The starting design is a helical minibinder of 90 residues, set against FhuC, the ATP-binding protein of a putative bacterial ferrichrome ABC transporter.

Target sequence: MGVIDIRDLSYYIGEAKICKNISISFNENKFTGIIGPNGSGKSTLLKQIYRVLEPNIGTIYLKNINIDNINPKEFAKMIAVLPQENNSDFDYTVADVILMGRFPYHNIFNTNSLYEEDYKLLKECISLVGLTGSEKRIFRTLSGGEKQRVLLARALITKSNILILDEVTNHLDIGYQYKILEILRGLGLTIIAAIHDLNLAMKFCDEVVLINKGEILVAGSPKEIITEKILKDIFKINAKIISDEEKTVVDYISSCY

Starting design: MEERKELFKFLKKVKEILEEMLESGEIDEEEVEEEFDDAYYEAKRILPGSQEFEHLRFELFKALRKINDKKEIIRALIVFLERVIELLEQ

Predicted starting complex, target first:
């Protein structure tokens, strides 16, 4: 059974149905990509999983526990999030920003805190995202790609087994998109990510979930789901699927718009 | 909208609990942690992406890493709650 189980989930804004009776399971220790056109409901689905949005109908289970029954501090330890677009310009150091990911582990009155462990983990996480030596740099002065890596490190320092990436790709140059996804794939985590580039989904995801107009159309391996017909019909792009012995690539050709 | 109004009421309630503890001098650390954690994470859920709220979170975290006195800790929590309440009034 899935580590995250969603049953009959719906979300409305006024009369607009954004998520429409979604039922899906996410498997432990798998990299699952949520794919679909812009406005299809990917981020809204993820925001209900990490409890920013409350569903109007339906239930989400985390390790067989209704998430409504999980204490917020414990929930913050169980799921780490890189949220959709963060416009924060902080006058805090890179270290300060990353260390915020340790907040759930600190008791307010405990002066014998985990500070030494926190700084050990800081060193590990900052190295993982390629920012060794930048600990004292001010976050506001960073490039957009560097800011995204710092925010990823903040999510990683939480040491959760489940990572939600509610916007992982289009604010980084292509080299860092690959670097980050290679790192994440090597960590053995359960990952649920909104993926916009279908070649990234093809390369890095174990499973994909195709959402369109608030509904799940199909789920399965990327090779089975990402077809020329789906690219044309759903993503409005004429494309070829090119395969050789070791890889499958989506060759985007022209707009269907 | 409705959630922000409920948060506003909840934060004021928690602030009053903390103020009463300061006034009496009888501090129940477990109750402080439970009440404040609930308030903190509810605010975090309702105000995601607010740059002003993110600033308040950093100020609180940095303050708590430096303060060892229990009354000063509670005062820092009250300041945080007051500033979030002000943010909600906007």

The binder's third helix lies along the target's Phe90, Tyr92, Met100 and Phe103. Its second helix reaches the target's Lys73 and joins the fourth in covering Ile108 and Phe109 on a target loop. All structures and binding effects here are computed predictions, not experimental findings.

## Round 1: positions 51, 58 and 77

The binder takes proline in place of Gln51, leucine in place of Phe58 and valine in place of Leu77. On the target, Gln51 hydrogen-bonds to the Asp89 backbone, Phe58 sits against Phe90, Tyr92, Val97 and Met100, and Leu77 touches Ile108.

Modeling suggests that the binder gains affinity, and this becomes the running best. Pro51 gives up the hydrogen bond, Val77 keeps its contact, and Leu58 adds the target's Asp96. Leucine may fit this hydrophobic patch more easily, though the mutations share the credit.

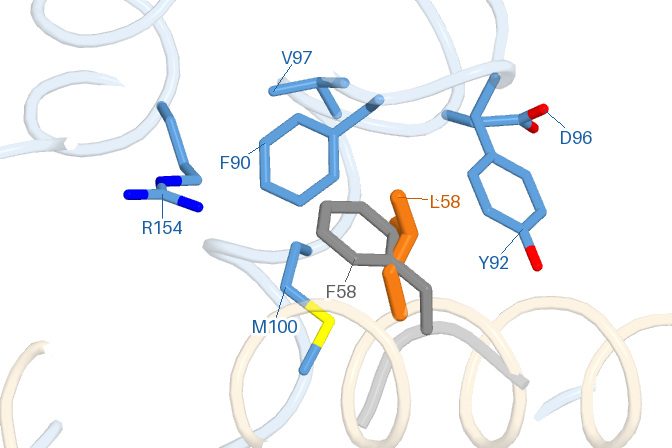
Leucine (orange) in place of Phe58 (gray), with the target's Phe90, Tyr92, Val97 and Met100 (blue). Only one of the repeated predictions is pictured each time, with dashes for its possible hydrogen bonds; the description keeps to bonds found in a majority of the models.

## Round 2: positions 33, 37 and 55

Aspartate goes in place of Glu33, asparagine in place of Asp37 and glutamine in place of His55. Both original acids pair with the target's Lys73, while His55 grazes its Phe90 and Tyr92.

Predicted affinity stays about the same, so the running best stands. Asp33 keeps its salt bridge and hydrogen-bonds to the target's Asn107 and Ile108 backbone, and Gln55 meets its Tyr92. These gains may offset the salt bridge lost at position 37.

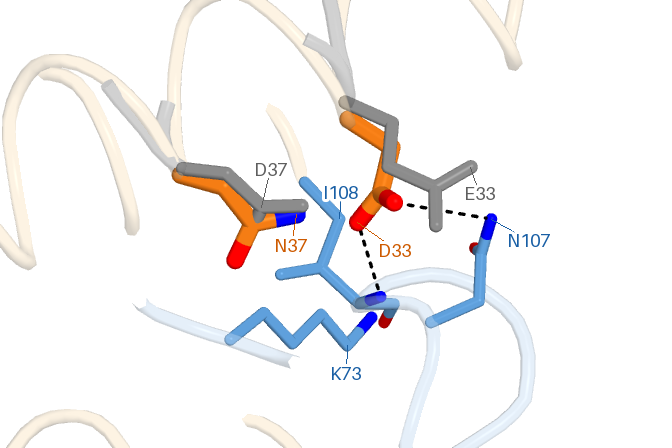
Aspartate in place of Glu33 and asparagine in place of Asp37, near the target's Lys73, Asn107 and Ile108.

## Round 3: positions 48, 61 and 70

Next come glutamine in place of Pro48, tyrosine in place of Phe61 and phenylalanine in place of Lys70. On the target, Pro48 touches Val52, Phe61 lies against Leu99, Met100, Phe103 and Thr111, and Lys70 rests on Phe109.

In the model, the set appears to have little effect on binding and is not kept. Those contacts persist, and Tyr61 adds a hydrogen bond to the target's Leu99 backbone. The shared aromatic ring probably matters more than the hydroxyl.

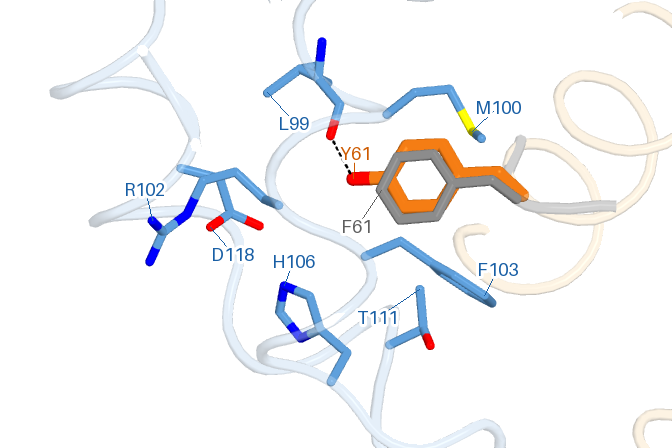
Tyrosine in place of Phe61, with the target's Leu99, Met100, Phe103 and Thr111.

## Round 4: positions 32, 40 and 74

This variant has alanine in place of Val32, leucine in place of Tyr40 and leucine in place of Ile74. Val32 and Ile74 contact the target's Phe109, and Tyr40 its Phe103.

It underperforms the running best in the predictions and is dropped. Ala32 still reaches the target's Phe109, but Leu74 only brushes it and Leu40 has no stable partner. Thinner cover over both target rings is a plausible cause.

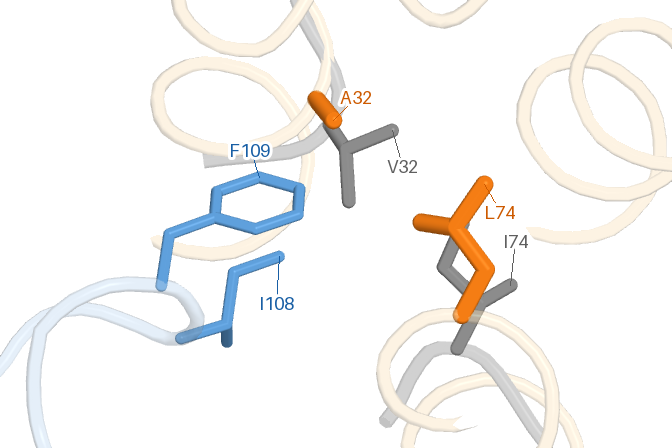
Alanine in place of Val32 and leucine in place of Ile74, beside the target's Ile108 and Phe109.

## Round 5: positions 33, 37 and 64

The mutations are phenylalanine in place of Glu33, asparagine in place of Asp37 and valine in place of Leu64. The acids pair with the target's Lys73, and Leu64 spans its Phe103, Ile108 and Thr111.

Computed affinity is reduced, and the set is discarded. Neither salt bridge survives, and the shorter Val64 reaches only the target's Ile108. Asn37 is tolerated in round 2, so losing both acids or shrinking position 64 is the likelier cost.

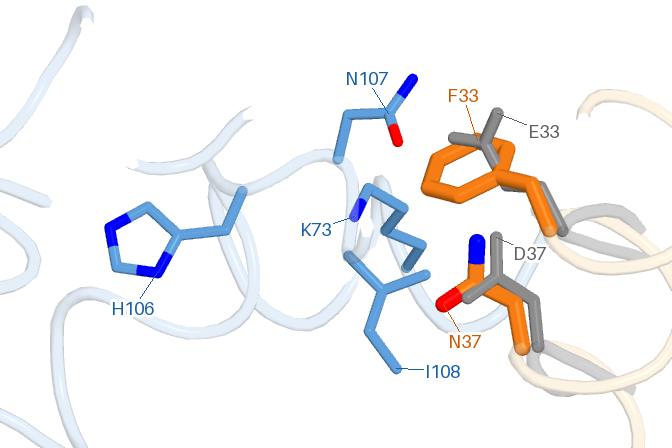
Phenylalanine in place of Glu33 and asparagine in place of Asp37, near the target's Lys73 and Asn107.

## Round 6: positions 33, 55 and 73

The binder takes aspartate in place of Glu33, asparagine in place of His55 and valine in place of Ile73. On the target, Glu33 meets Lys73 and Asn107, His55 skims Phe90 and Tyr92, and Ile73 touches Ile108 and Phe109.

Modeling suggests that the binder retains its affinity, leaving the running best unchanged. Asp33 trades its salt bridge for hydrogen bonds to the target loop, apparently an even exchange. Asn55 and Val73 behave like their predecessors.

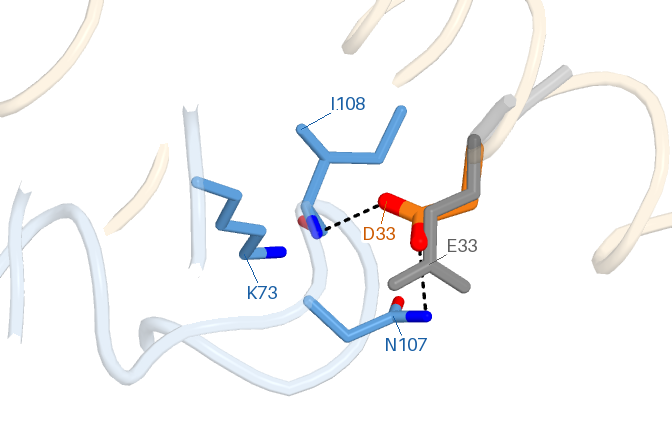
Aspartate in place of Glu33, with the target's Lys73, Asn107 and Ile108.

## Round 7: positions 62 and 73

Valine goes in place of both Lys62 and Ile73. Lys62 lies against the target's Tyr92 and forms a salt bridge with its Asp96, while Ile73 touches its Ile108 and Phe109.

Predicted affinity goes up, giving a new running best. Both valines keep the packing, although the salt bridge is gone. Since Val73 belongs to a neutral set in round 6, Val62 is the likelier contributor, perhaps because a compact hydrophobic group suits the tyrosine ring.

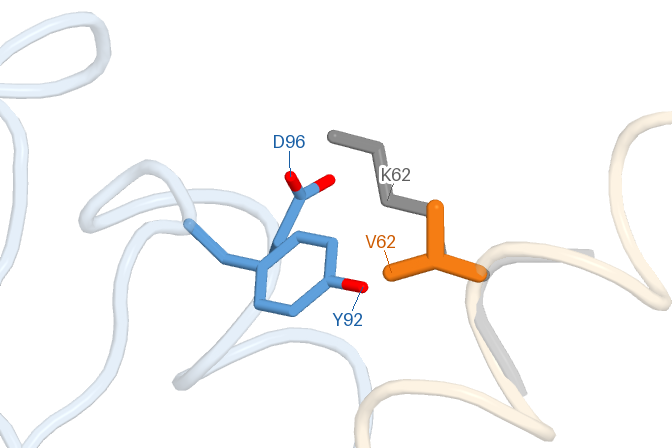
Valine in place of Lys62, beside the target's Tyr92 and Asp96.

## Round 8: positions 32 and 59

This round puts phenylalanine in place of Val32 and leucine in place of Glu59. Val32 contacts the target's Phe109, and Glu59 hardly reaches its Tyr92.

The pair appears to impair modeled binding and is dropped. Phe32 adds the target's Ile108, Leu59 stays peripheral, and the binder's Arg65 leaves the target's Thr111. These contacts offer no clear explanation.

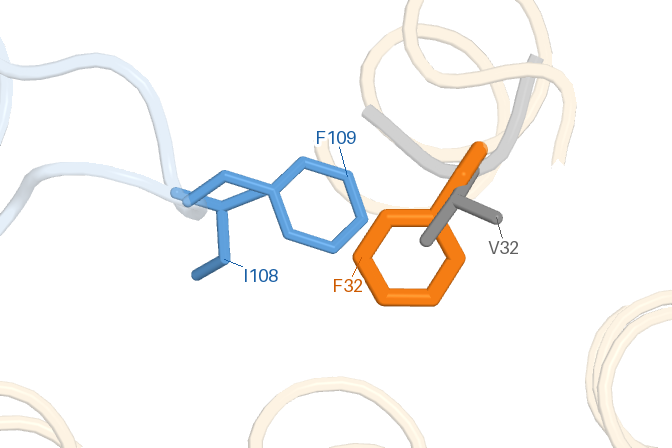
Phenylalanine in place of Val32, with the target's Ile108 and Phe109.

## Round 9: positions 57 and 68

Next are glutamine in place of Arg57 and serine in place of Asn68. Arg57 touches the target's Met100 near the like-charged Arg154, and Asn68 hydrogen-bonds to the target's Asn112.

The variant matches the running best in the predictions and is not adopted. Gln57 keeps the packing without the repulsion, while Ser68 loses the hydrogen bond. The effects may cancel, or both may be small.

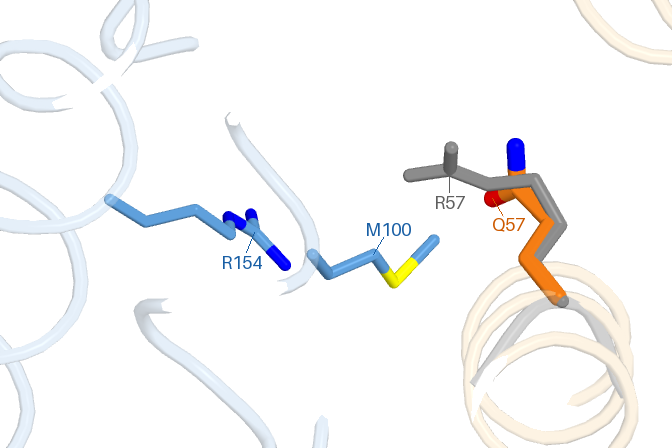
Glutamine in place of Arg57, near the target's Met100 and Arg154.

## Round 10: positions 59, 61 and 64

The binder takes glycine in place of Glu59, histidine in place of Phe61 and alanine in place of Leu64. Glu59 is peripheral, while Phe61 and Leu64 together cover the target's Leu99, Met100, Phe103, Ile108 and Thr111.

Computed affinity is sharply reduced, and the set is discarded. His61 keeps only the target's Phe103, and Ala64 scarcely reaches its Ile108. Lost hydrophobic packing is the likely cause, and glycine may also destabilize the helix.

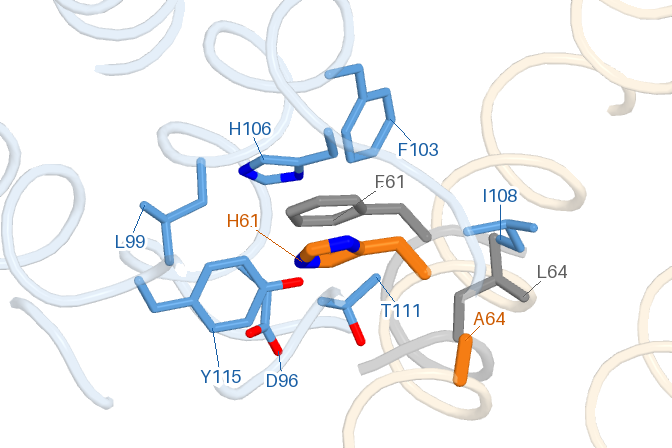
Histidine in place of Phe61 and alanine in place of Leu64, with the target's Leu99, Phe103, Ile108 and Thr111.

## Round 11: positions 33, 37 and 67

Aspartate goes in place of Glu33, asparagine in place of Asp37 and valine in place of Ile67. On the target, Glu33 now meets Asn107 and Phe109, Asp37 pairs with Lys73, and Ile67 grazes Asn112.

Modeling suggests that affinity holds steady, and the running best stays. Asp33 takes over the salt bridge that Asn37 cannot make, while Val67 remains marginal. One acid near the target's Lys73 seems sufficient.

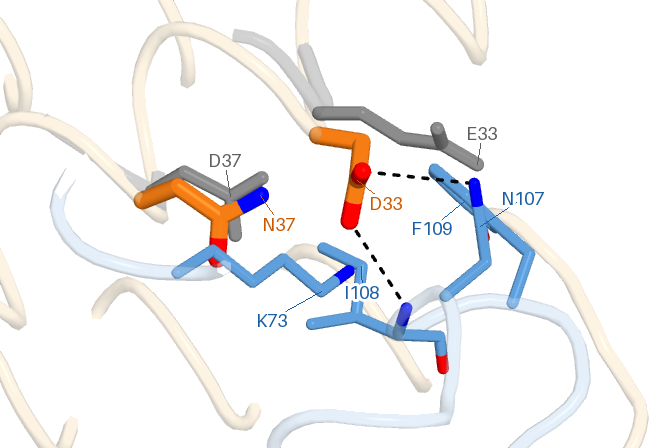
Aspartate in place of Glu33 and asparagine in place of Asp37, with the target's Lys73, Asn107 and Phe109.

## Round 12: positions 29, 32 and 61

This variant has tyrosine in place of Glu29, glutamate in place of Val32 and methionine in place of Phe61. Glu29 and Val32 contact the target's Phe109, and Phe61 its Leu99, Met100, Phe103 and Thr111.

Predicted affinity goes down, so the set is dropped. Tyr29 keeps its contact, but the charged Glu32 nearly loses it, and Met61 retains only the target's Met100 and Phe103. Looser packing at either site could be responsible.

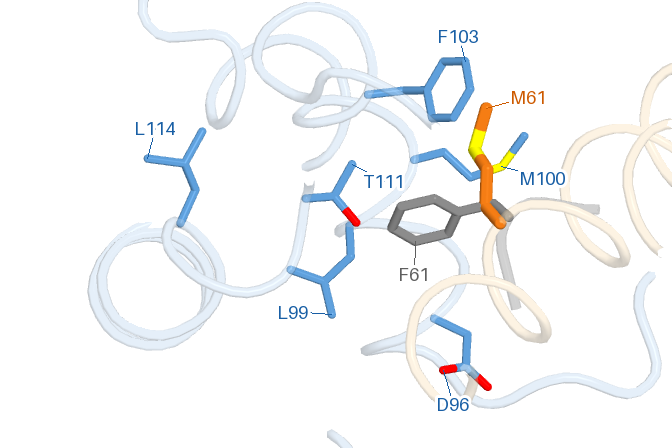
Methionine in place of Phe61, among the target's Leu99, Met100, Phe103 and Thr111.

## Round 13: positions 41 and 51

The mutations are valine in place of Tyr41 and methionine in place of Pro51. Tyr41 lies against the target's Pro72 and Lys73, and Pro51 against its Asn87.

The pair appears to impair modeled binding severely and is discarded. Met51 adds the target's Ser88, but Val41 loses its Lys73, as does the binder's Asp37. The tyrosine may hold that lysine in position, and proline's rigidity may also be missed.

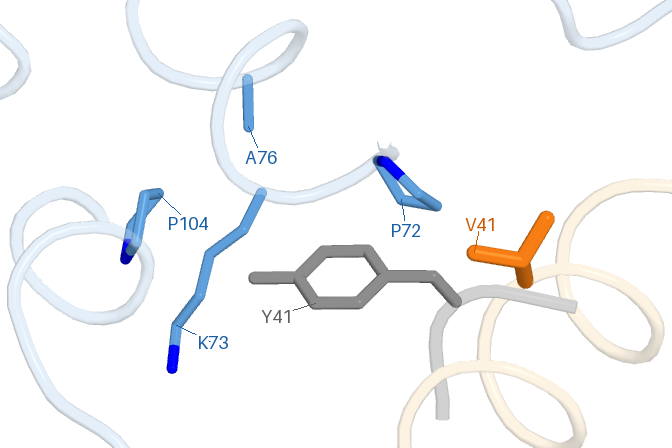
Valine in place of Tyr41, near the target's Pro72 and Lys73.

## Round 14: positions 36, 55 and 58

The binder takes glutamine in place of Phe36, isoleucine in place of His55 and tryptophan in place of Leu58. On the target, Phe36 touches Phe103 and Ile108, His55 skims Phe90 and Tyr92, and Leu58 fills the patch between Phe90 and Met100.

The variant falls far below the running best in the predictions and is dropped. The binder shifts, with Trp58 leaving the target's Phe90 and Val97 for its Leu99 and Phe103. Ile55 gains packing, but Gln36 loses the target's Phe103. Tryptophan is probably too bulky here, though it is not tested alone.

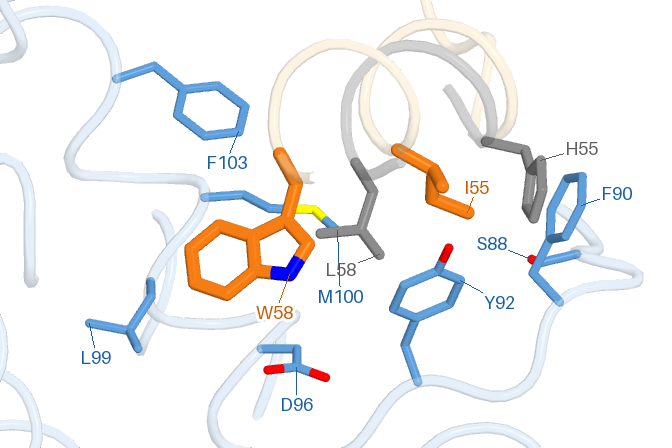
Tryptophan in place of Leu58 and isoleucine in place of His55, with the target's Phe90, Tyr92, Met100 and Phe103.

## Round 15: positions 48, 57 and 65

Alanine goes in place of Pro48, glutamine in place of Arg57 and methionine in place of Arg65. On the target, Pro48 touches Val52, Arg57 meets Met100 close to Arg154, and Arg65 pairs with Asp96 while contacting Thr111 and Leu114.

Computed affinity is improved, making this the running best. Ala48 and Gln57 keep their packing, and Met65 retains only the target's Leu114. The binder's Gly49 now hydrogen-bonds to the target's Asn86, and the binder's Glu54 swaps its salt bridge for hydrogen bonds to the target's Asn86 and Ser88. A freer loop or less charge repulsion may help, but no mutation is isolated.

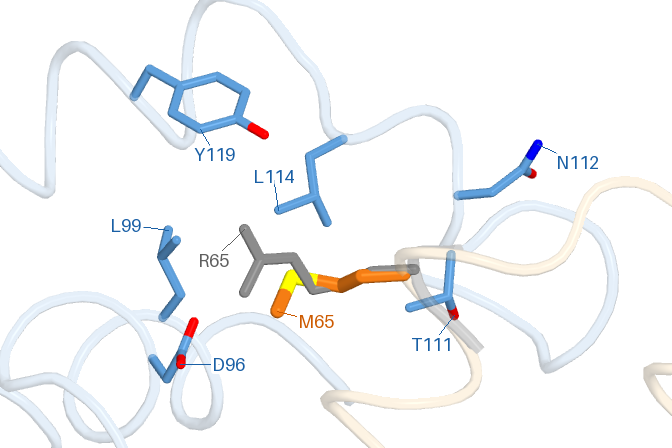
Methionine in place of Arg65, with the target's Asp96, Thr111 and Leu114.

## Round 16: positions 29 and 73

This round puts isoleucine in place of Glu29 and arginine in place of Val73. Both original residues contact the target's Phe109, and Val73 also touches its Ile108.

Modeling suggests that the binder loses affinity, and the pair is not kept. Ile29 holds its contact, while Arg73 hydrogen-bonds to the target loop's backbone but leaves its Phe109. A long, charged side chain probably suits this hydrophobic spot poorly.

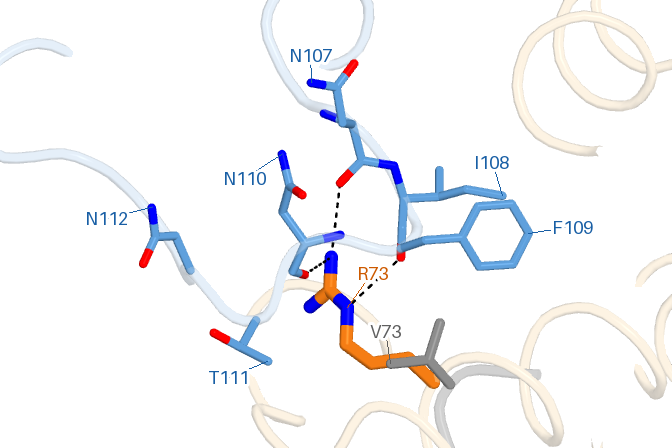
Arginine in place of Val73, beside the target's Ile108, Phe109 and Asn110.

## Round 17: positions 55, 68 and 73

The mutations are asparagine in place of His55, serine in place of Asn68 and isoleucine in place of Val73. On the target, His55 grazes Asp89, Phe90 and Tyr92, Asn68 hydrogen-bonds to Asn112, and Val73 touches Ile108 and Phe109.

Predicted affinity stays about the same, and the running best stands. Asn55 gains a hydrogen bond to the target's Asp89 backbone, Ser68 loses its own, and Ile73 packs much as valine does. The polar changes may simply balance.

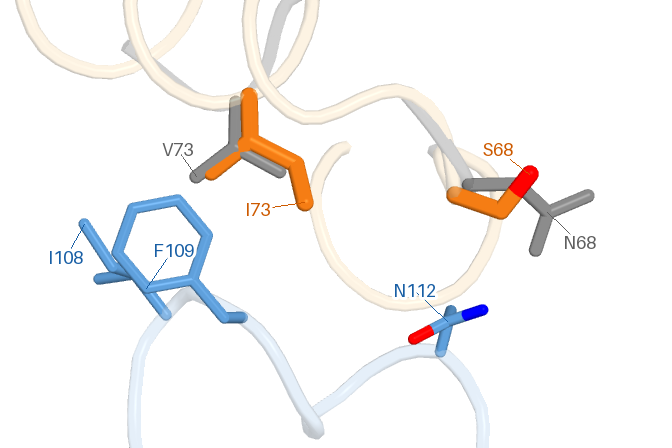
Isoleucine in place of Val73 and serine in place of Asn68, with the target's Ile108, Phe109 and Asn112.

## What this target wants

The best design overall comes from round 15 and carries Ala48, Pro51, Gln57, Leu58, Val62, Met65, Val73 and Val77. It is predicted to bind far better than the start, with a confidently modeled interface.

Final design: MEERKELFKFLKKVKEILEEMLESGEIDEEEVEEEFDDAYYEAKRILAGSPEFEHLQLELFVALMKINDKKEVIRAVIVFLERVIELLEQ

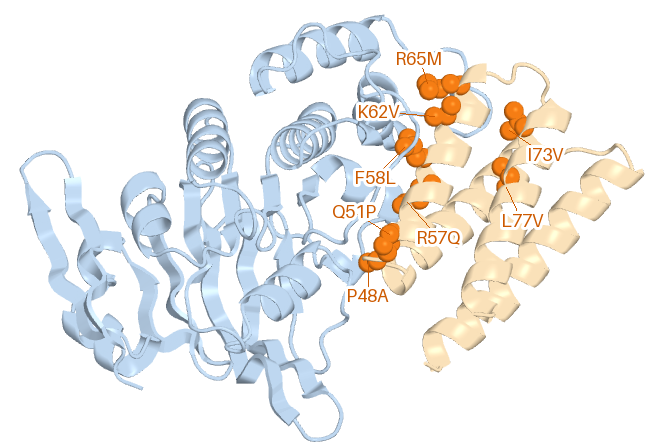
The final complex, with the target pale blue, the binder pale orange and side chains that differ from the start as orange spheres.

The predictions favor a well-fitted hydrophobic face on the binder's third helix: leucine at 58, phenylalanine or tyrosine at 61, valine at 62 and leucine at 64, covering the target from Phe90 and Tyr92 to Phe103 and Ile108. They also favor keeping the binder's aromatic Phe36, Tyr40 and Tyr41, an acid at 33 or 37 near the target's Lys73, and branched hydrophobic residues at 32, 73 and 74 around its Phe109. Binder positions 55 and 68 tolerate polar alternatives, and 62 and 65 do not need their salt bridges.

Because the mutations come in groups, the warnings are inferences. The predictions argue against tryptophan at 58, smaller side chains at 40, 41, 61 or 64, and new charges at 32 or 73. Extra hydrogen bonds seem a poor substitute for close hydrophobic packing on this surface.